A proline set in a strand, with hydrophobic side chains and a positively charged helix nearby, marks this site on a LytTR family transcriptional regulator from Coriobacteriales.

The target sequence: MRVEIVEDPAFTETVVRIGCARLDQQVADLVARLRILDRTVVGVEDGTTYVAPASEVRFVESVDRRCFAYTADRVLESRLTLAEFEDRLGDVGFVRASRSCIVNLSHVAALSPDINGRLRAVLDTAEELQVSRSFVRPLKRALGME

The starting design, a 70-residue minibinder: SPNLMFEFFGGDLEGRIEALRRFLNQLQEELARAEREGADPDYIEWLRDLVELVEAMIGWFERALAAEAQ

Structure prediction before any mutation:
């Protein structure tokens, strides 16, 4: 793979162009990685606005119709709804786990199914999230099996 | 049915993929047994949903691993 860098003050933002003979899985995986790096979450903690890479967000929780994005160090209140988080970040592994929660699959460290048809996701922060059985099929779709 | 409930603790991406593959094999064996023995249809569907979820997670982590190697 050849990488070319063009420096020109006329660019108002960084642009990535991919030239390929055909769109194969290797090119698709590269695009997916670039989208993760470009994706951010904006939120407020203690009156300060932060911009965090989506890769740093472990999960999003809705409490009393307010959405909170959780990183290792911060709890960022967002103006987005869970549905808007799902629409914007679903392709980079943000998936609905319940009515009130979206999990980032890149931070999931373990799965613990139980006999009652429930599923717990254990995160790399040791936090545990319940995954509702009705969200298992949407979760499969978000992961690209369909 | 209670004997299938266990926890994977994954490490790096390669370790997570290997643990999920071992879990997948166990789920597939239990699904085949449940179908052969005519178990509760709701239990069979739950096992099938779990098999498909674990397959999807393996695929997702494999793509993430390939992207880190780039």
């Amino acid at each position: 793979m050849r990488v070319e860098i063009v420096e020109d003050p006329a660019f108002t933002e960084t642009v990535v162009r991919i030239g390929c003979a055909r769109l194969d899985q290797q090119v698709a995986d590269l695009v997916a990685r670039l989208r993760i790096l470009d994706r951010t979450v904006v939120g407020v903690e203690d009156g300060t606005t932060y911009v965090a890479p989506a890769s740093e967000v472990r999960f999003v929780e809705s409490v009393d119709r307010r959405c909170f994005a959780y990183t290792a160090d911060r709890v960022l209140e967002s103006r987005l709804t869970l549905a808007e988080f799902e629409d914007r970040l679903g392709d980079v592994g943000f998936v609905r786990a319940s009515r009130s929660c979206i999990v980032n699959l890149s931070h999931v460290a373990a799965l613990s199914p139980d006999i009652n048809g429930r599923l717990r996701a254990v995160l790399d922060t040791a936090e545990e999230l319940q995954v509702s059985r009705s969200f298992v099929r949407p979760l499969k779709r978000a992961l690209g099996m369909e | 049915s209670p004997n299938l409930m266990f926890e994977f603790f994954g490490g790096d991406l390669e370790g997570r993929i290997e643990a999920l593959r071992r879990f997948l094999n166990q789920l597939q064996e239990e699904l085949a047994r449940a179908e052969r023995e005519g178990a509760d249809p709701d239990y069979i569907e739950w096992l099938r949903d779990l098999v498909e979820l674990v397959e999807a997670m393996i695929g997702w982590f494999e793509r993430a691993l390939a992207a880190e190697a780039q």

Nothing here is measured in a lab: every structure and every effect comes from computation.

The binder's F23 and L50 rest against that proline, target P113, and its second helix supplies most of the starting interface. Each mutant is made from the best design so far, called the working design, and compared with it.

## Position 53

With L to Y at position 53, predicted affinity falls behind that of the working design. Binder L53, in the second helix, nestles against target V136, L139 and K140. The mutant cannot be placed reliably, perhaps because a large ring with a hydroxyl fits this mostly hydrophobic spot poorly.

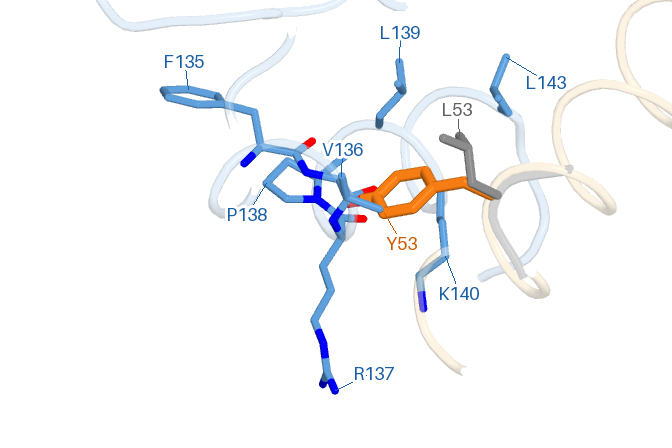
L to Y at position 53, overlaid on the earlier pose, with the old side chain gray, the new one orange, and target residues including V136, L139 and K140 blue. Here and below, any dashes link polar atoms that lie close in one sampled model; a bond that most other predictions lack is treated as absent in the text.

## Position 63

Next to the working design, the mutant with R to F at position 63 is predicted to bind worse. Binder R63 hydrogen-bonds to the backbone of target L143. A phenylalanine side chain cannot, which may be why the mutant's placement is uncertain.

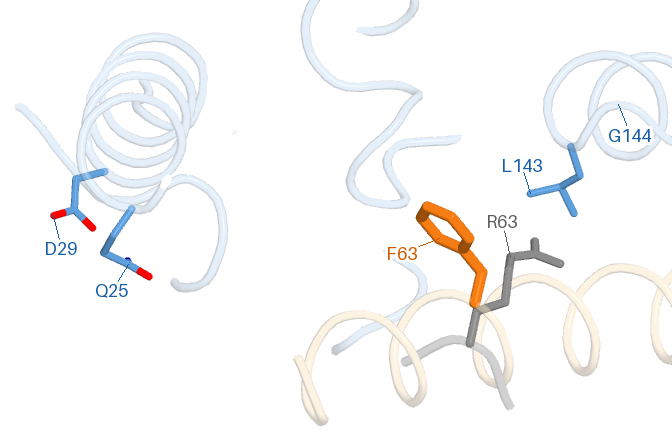
R to F at position 63, with target Q25, D29, L143 and G144.

## Position 61

Upon F to S at position 61, the complex is expected to form less readily. Binder F61 only grazes target L105, yet the mutant has no dependable binding geometry. The ring may also support the binder's own fold, as a small polar serine could not.

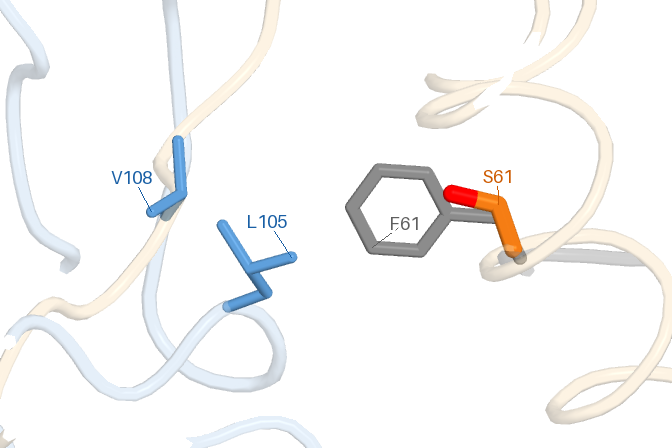
F to S at position 61, overlaid on the earlier pose beside target L105 and V108.

## Position 49

For D to K at position 49, computed affinity trails the working design's. Binder D49 forms a salt bridge with target R137. Lysine would set positive charge against positive charge, a likely reason that no clear pose emerges.

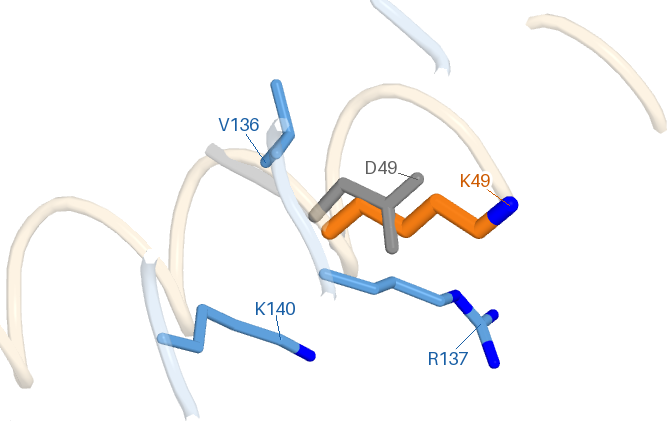
D to K at position 49, overlaid on the earlier pose beside target V136, R137 and K140.

## Positions 10 and 61

The mutant with G to S at position 10 and F to L at position 61 is modelled as binding worse. Binder G10, in a loop, has no lasting target contact, while F61 brushes target L105. The new pose is uncertain, and either mutation could be responsible.

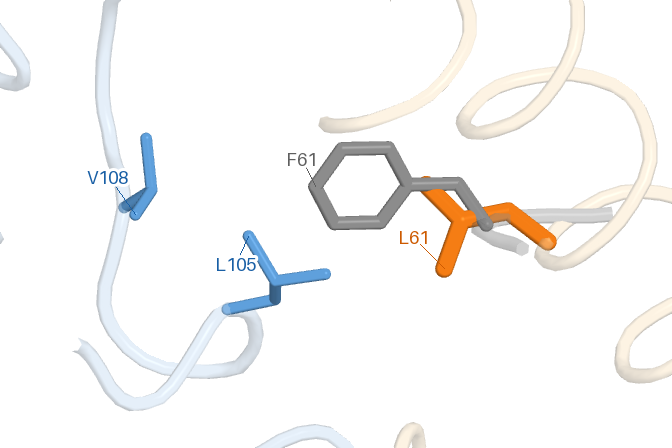
F to L at position 61, with target L105 and V108.

## Positions 16 and 28

After R to F at position 16 and Q to R at position 28, both in the first helix, the complex is predicted to form less readily. Binder R16 hydrogen-bonds to the backbone of target V108, whereas Q28 has no regular target partner. Losing that bond is a plausible cause, but the mutant is not reliably placed and neither change is tested alone.

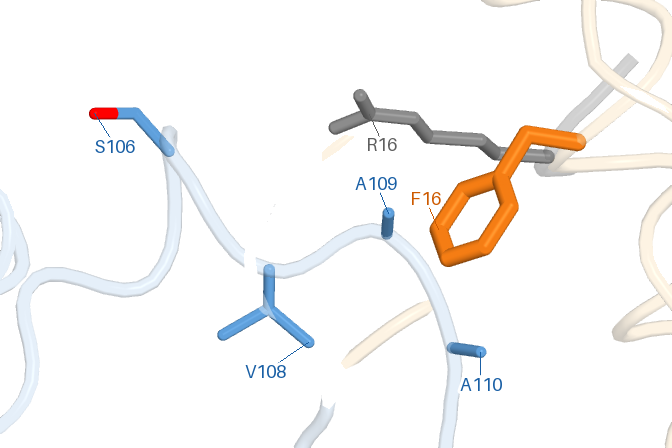
R to F at position 16, overlaid on the earlier pose near target S106 and V108.

## Position 20

With L to D at position 20, modelled affinity comes out behind. Binder L20, in the first helix, lightly contacts target L111, and the mutant finds no convincing pose. Burying a charge in hydrophobic surroundings is costly, which may be the problem here.

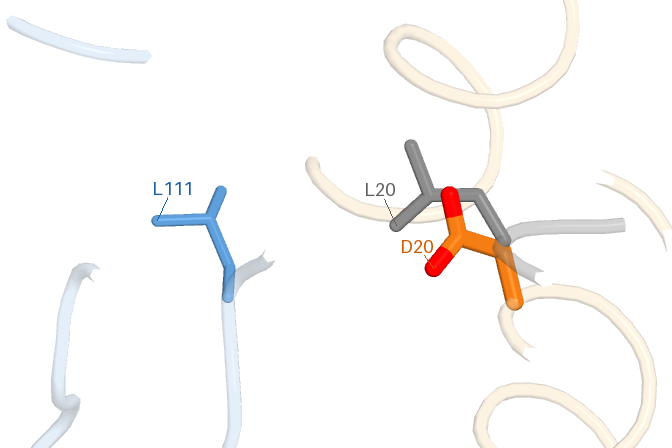
L to D at position 20, with target L111.

## Positions 49 and 52

The mutant with D to W at position 49 and E to Q at position 52 is expected to bind worse than the working design. Binder D49 and E52 form salt bridges with target R137 and K140, respectively. The mutant's position is unresolved, possibly because neutral side chains no longer complement this basic patch.

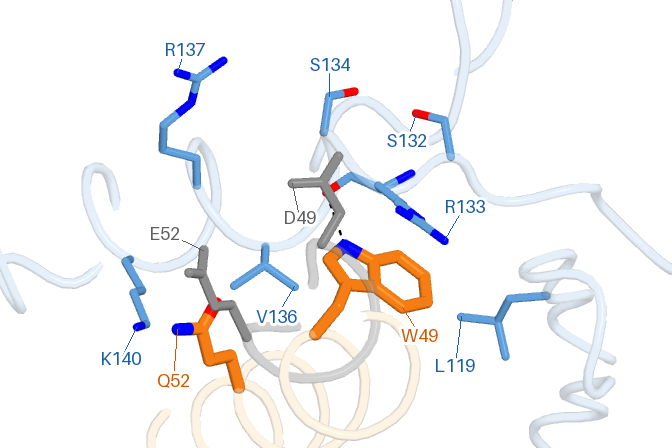
D to W at position 49 and E to Q at position 52, with target R133, R137 and K140.

## Position 5

Upon M to E at position 5, the complex is computed to form about as readily. Binder M5, in a loop, skims target P113, and glutamate keeps no consistent contact. Little seems to depend on that touch, and the working design keeps methionine.

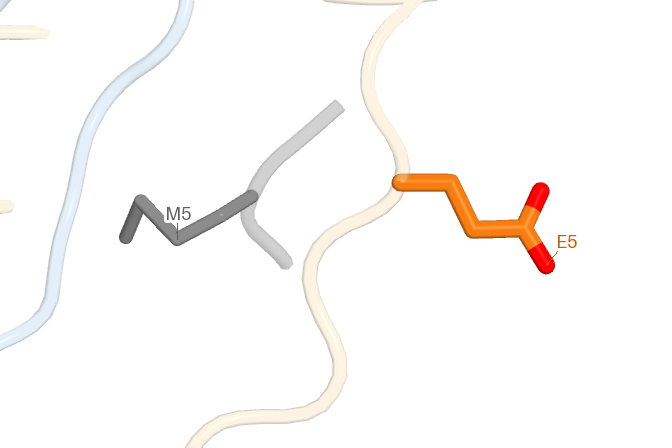
M to E at position 5, with the old binder overlaid on the new pose and no target residue close enough to draw.

## Positions 7 and 8

With E to R at position 7 and F to L at position 8, predicted affinity lags behind. In the binder's strand, E7 lightly meets target A110, and F8 target A109 and A110. The mutant has no trustworthy pose, and these faint contacts do not explain the loss.

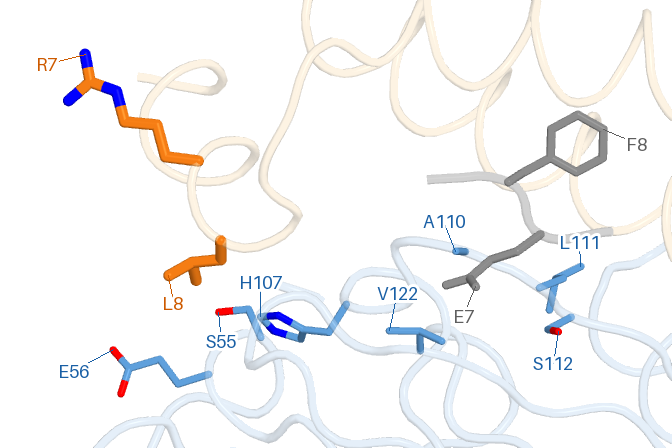
E to R at position 7 and F to L at position 8, overlaid on the earlier pose near target A110, L111 and S112.

## Positions 49 and 69

The mutant with D to H at position 49 and A to L at position 69 is predicted to bind worse. Its placement is doubtful. Binder A69 has no steady hold on the target, so suspicion falls on trading D49's salt bridge with target R137 for a mostly neutral histidine.

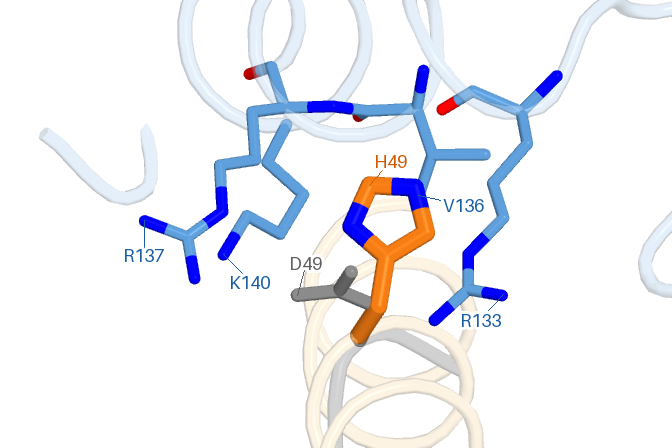
D to H at position 49, overlaid on the earlier pose near target R133, R137 and K140.

## Positions 53 and 56

Upon L to S at position 53 and A to Y at position 56, the modelled complex forms less readily. Binder L53 lies against target V136, L139 and K140, and A56 against target L143 and M145. Serine may leave a gap and tyrosine may crowd its neighbours, though there is no reliable pose to confirm either.

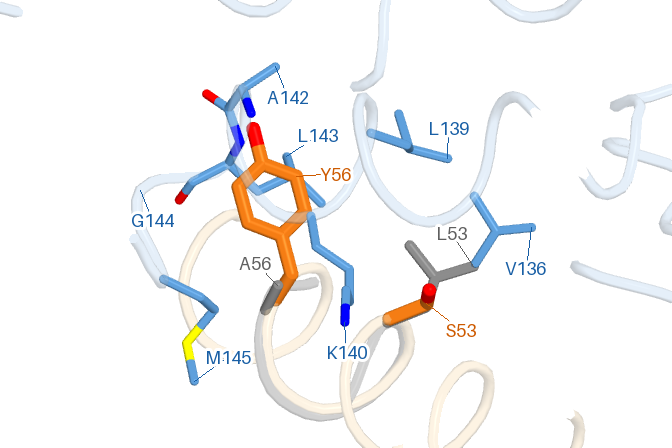
L to S at position 53 and A to Y at position 56, overlaid on the earlier pose near target V136, L139, L143 and M145.

## Position 65

With L to A at position 65, predicted affinity comes out ahead of the working design's. Neither side chain consistently reaches the target, so contacts do not explain the gain. Alanine favors helices and may help the second helix indirectly. This mutant becomes the working design.

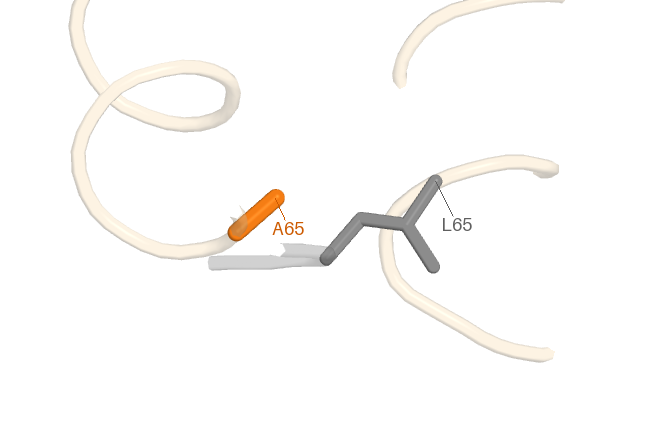
L to A at position 65, with no target residue close enough to draw.

## Position 60

Next to the working design, the mutant with W to F at position 60 is predicted to bind far better. Binder W60 lies against target V92, G93, L105 and L143, and F60 keeps all but L105. Elsewhere, binder F6 gains packing against target V108 and L111, plus a backbone-to-backbone hydrogen bond with L111. The smaller ring may let the binder settle so that its strand engages the target's. The mutation is carried forward.

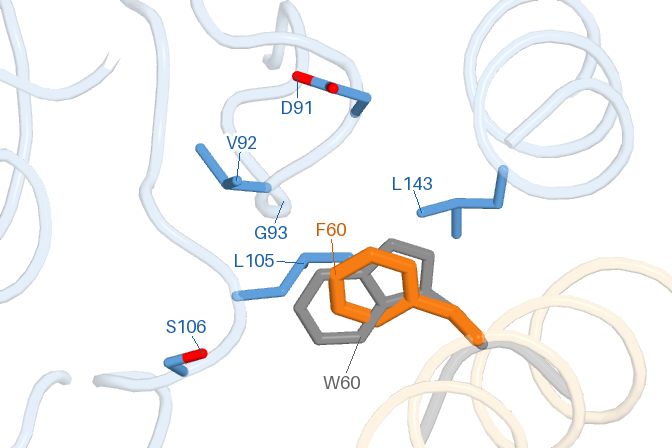
W to F at position 60, with target V92, G93, L105 and L143.

## Position 6

Upon F to M at position 6, the complex is expected to form far less readily. Binder F6 covers target V108 through L111, and its backbone hydrogen-bonds to that of L111. Methionine only brushes target A109 through L111, without that bond. A rigid, flat ring probably anchors the strand better than a flexible chain, and F6 stays.

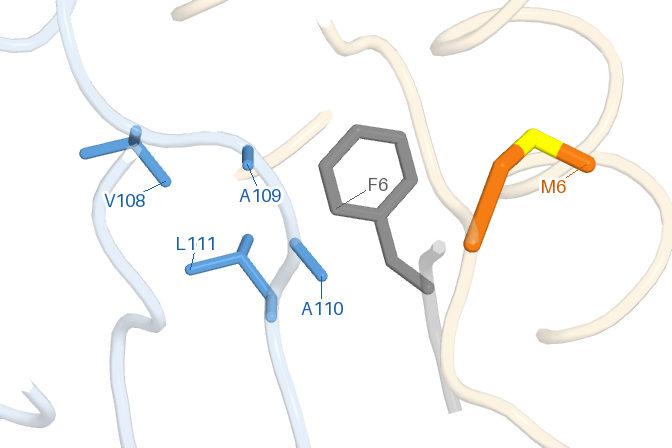
F to M at position 6, with target V108, A109, A110 and L111.

## Position 60 again

With F to Y at position 60, computed affinity falls far behind. Binder Y60 keeps contact with target G93 and L143, adds L105, and hydrogen-bonds to the backbone of V92, while binder F8 gains packing against target A109. However, binder F6 loses its packing with target V108 and its backbone bond to L111, and binder R16 loses its bond to target V108.

Like tryptophan, tyrosine is larger and more polar than phenylalanine, and may seat the binder less well. A new local hydrogen bond need not repay losses elsewhere.

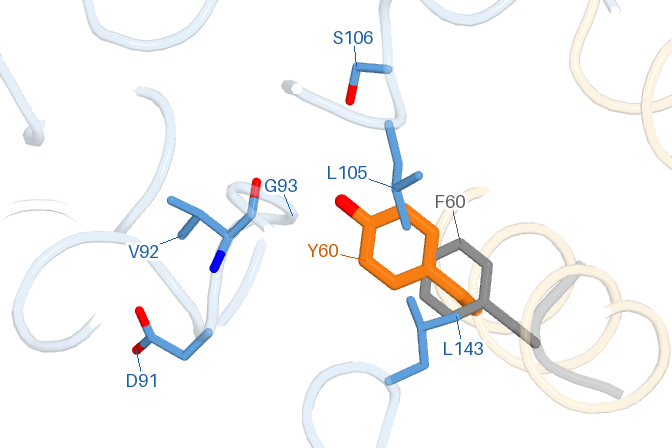
F to Y at position 60, with target V92, G93, L105 and L143.

## Positions 5 and 9

The mutant with M to L at position 5 and F to H at position 9 is modelled as binding better than the working design. Binder L5 grazes target L111 and S112, as M5 does. Binder H9 just reaches target A109, where F9 has no lasting contact. These small loop differences do not clearly explain the gain, and neither mutation can be credited alone. Both are carried forward.

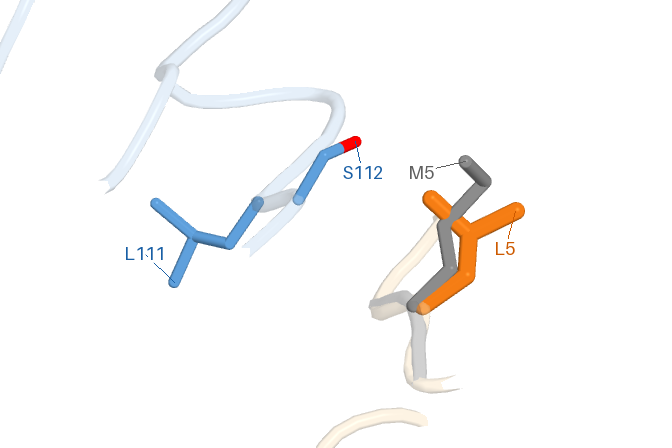
M to L at position 5, with target L111 and S112.

## Position 52

Upon E to D at position 52, the complex is predicted to form about as readily. Either acid lies against target K140 and forms a salt bridge with it, suggesting that the flexible lysine accommodates both lengths. The working design keeps glutamate.

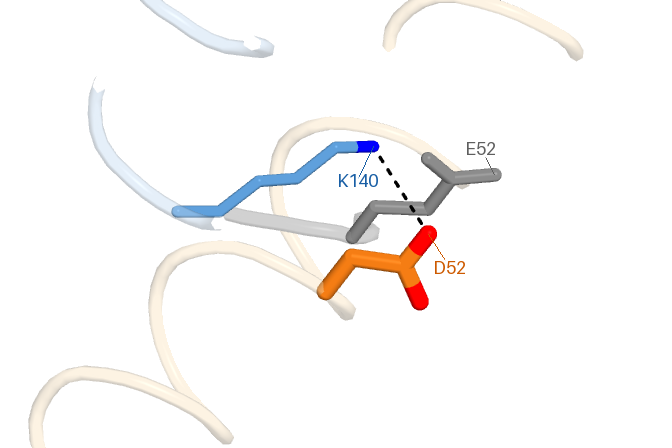
E to D at position 52, with target K140.

## What the target wants

The best design overall carries M to L at position 5, F to H at position 9, W to F at position 60 and L to A at position 65. It is predicted to bind far better than the start, with a confidently modelled interface.

Its sequence: SPNLLFEFHGGDLEGRIEALRRFLNQLQEELARAEREGADPDYIEWLRDLVELVEAMIGFFERAAAAEAQ

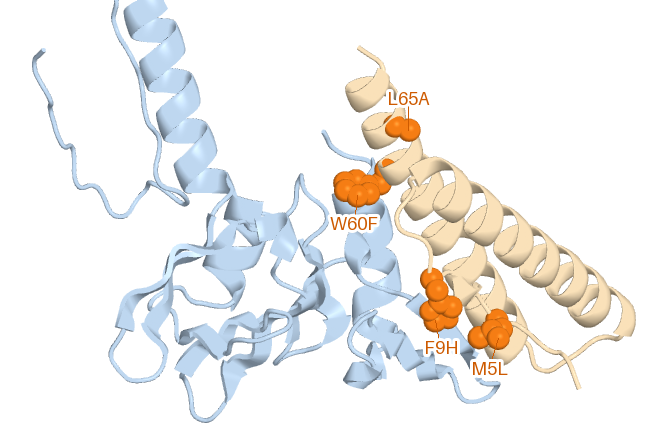
The whole final complex, with the target pale blue, the binder pale orange, and side chains that differ from the start as orange spheres.

The predictions favor a hydrophobic face on the binder's second helix: leucine at 53 against target V136 and L139, and phenylalanines at 60 and 61 toward target L143 and L105. Binder F23, W46, L50, A56 and M57 extend the packing, though none is tested alone. They also favor a binder strand paired with target A109 and L111, with phenylalanine at 6.

Around this core, they favor acids facing target R133, R137 and K140, notably aspartate at binder position 49 and either acid at 52, and arginines at 16 and 63 that hydrogen-bond to the target backbone. They disfavor lysine at 49, aspartate at 20, tyrosine at 53, serine at 61, methionine at 6, and tryptophan or tyrosine in place of phenylalanine at 60.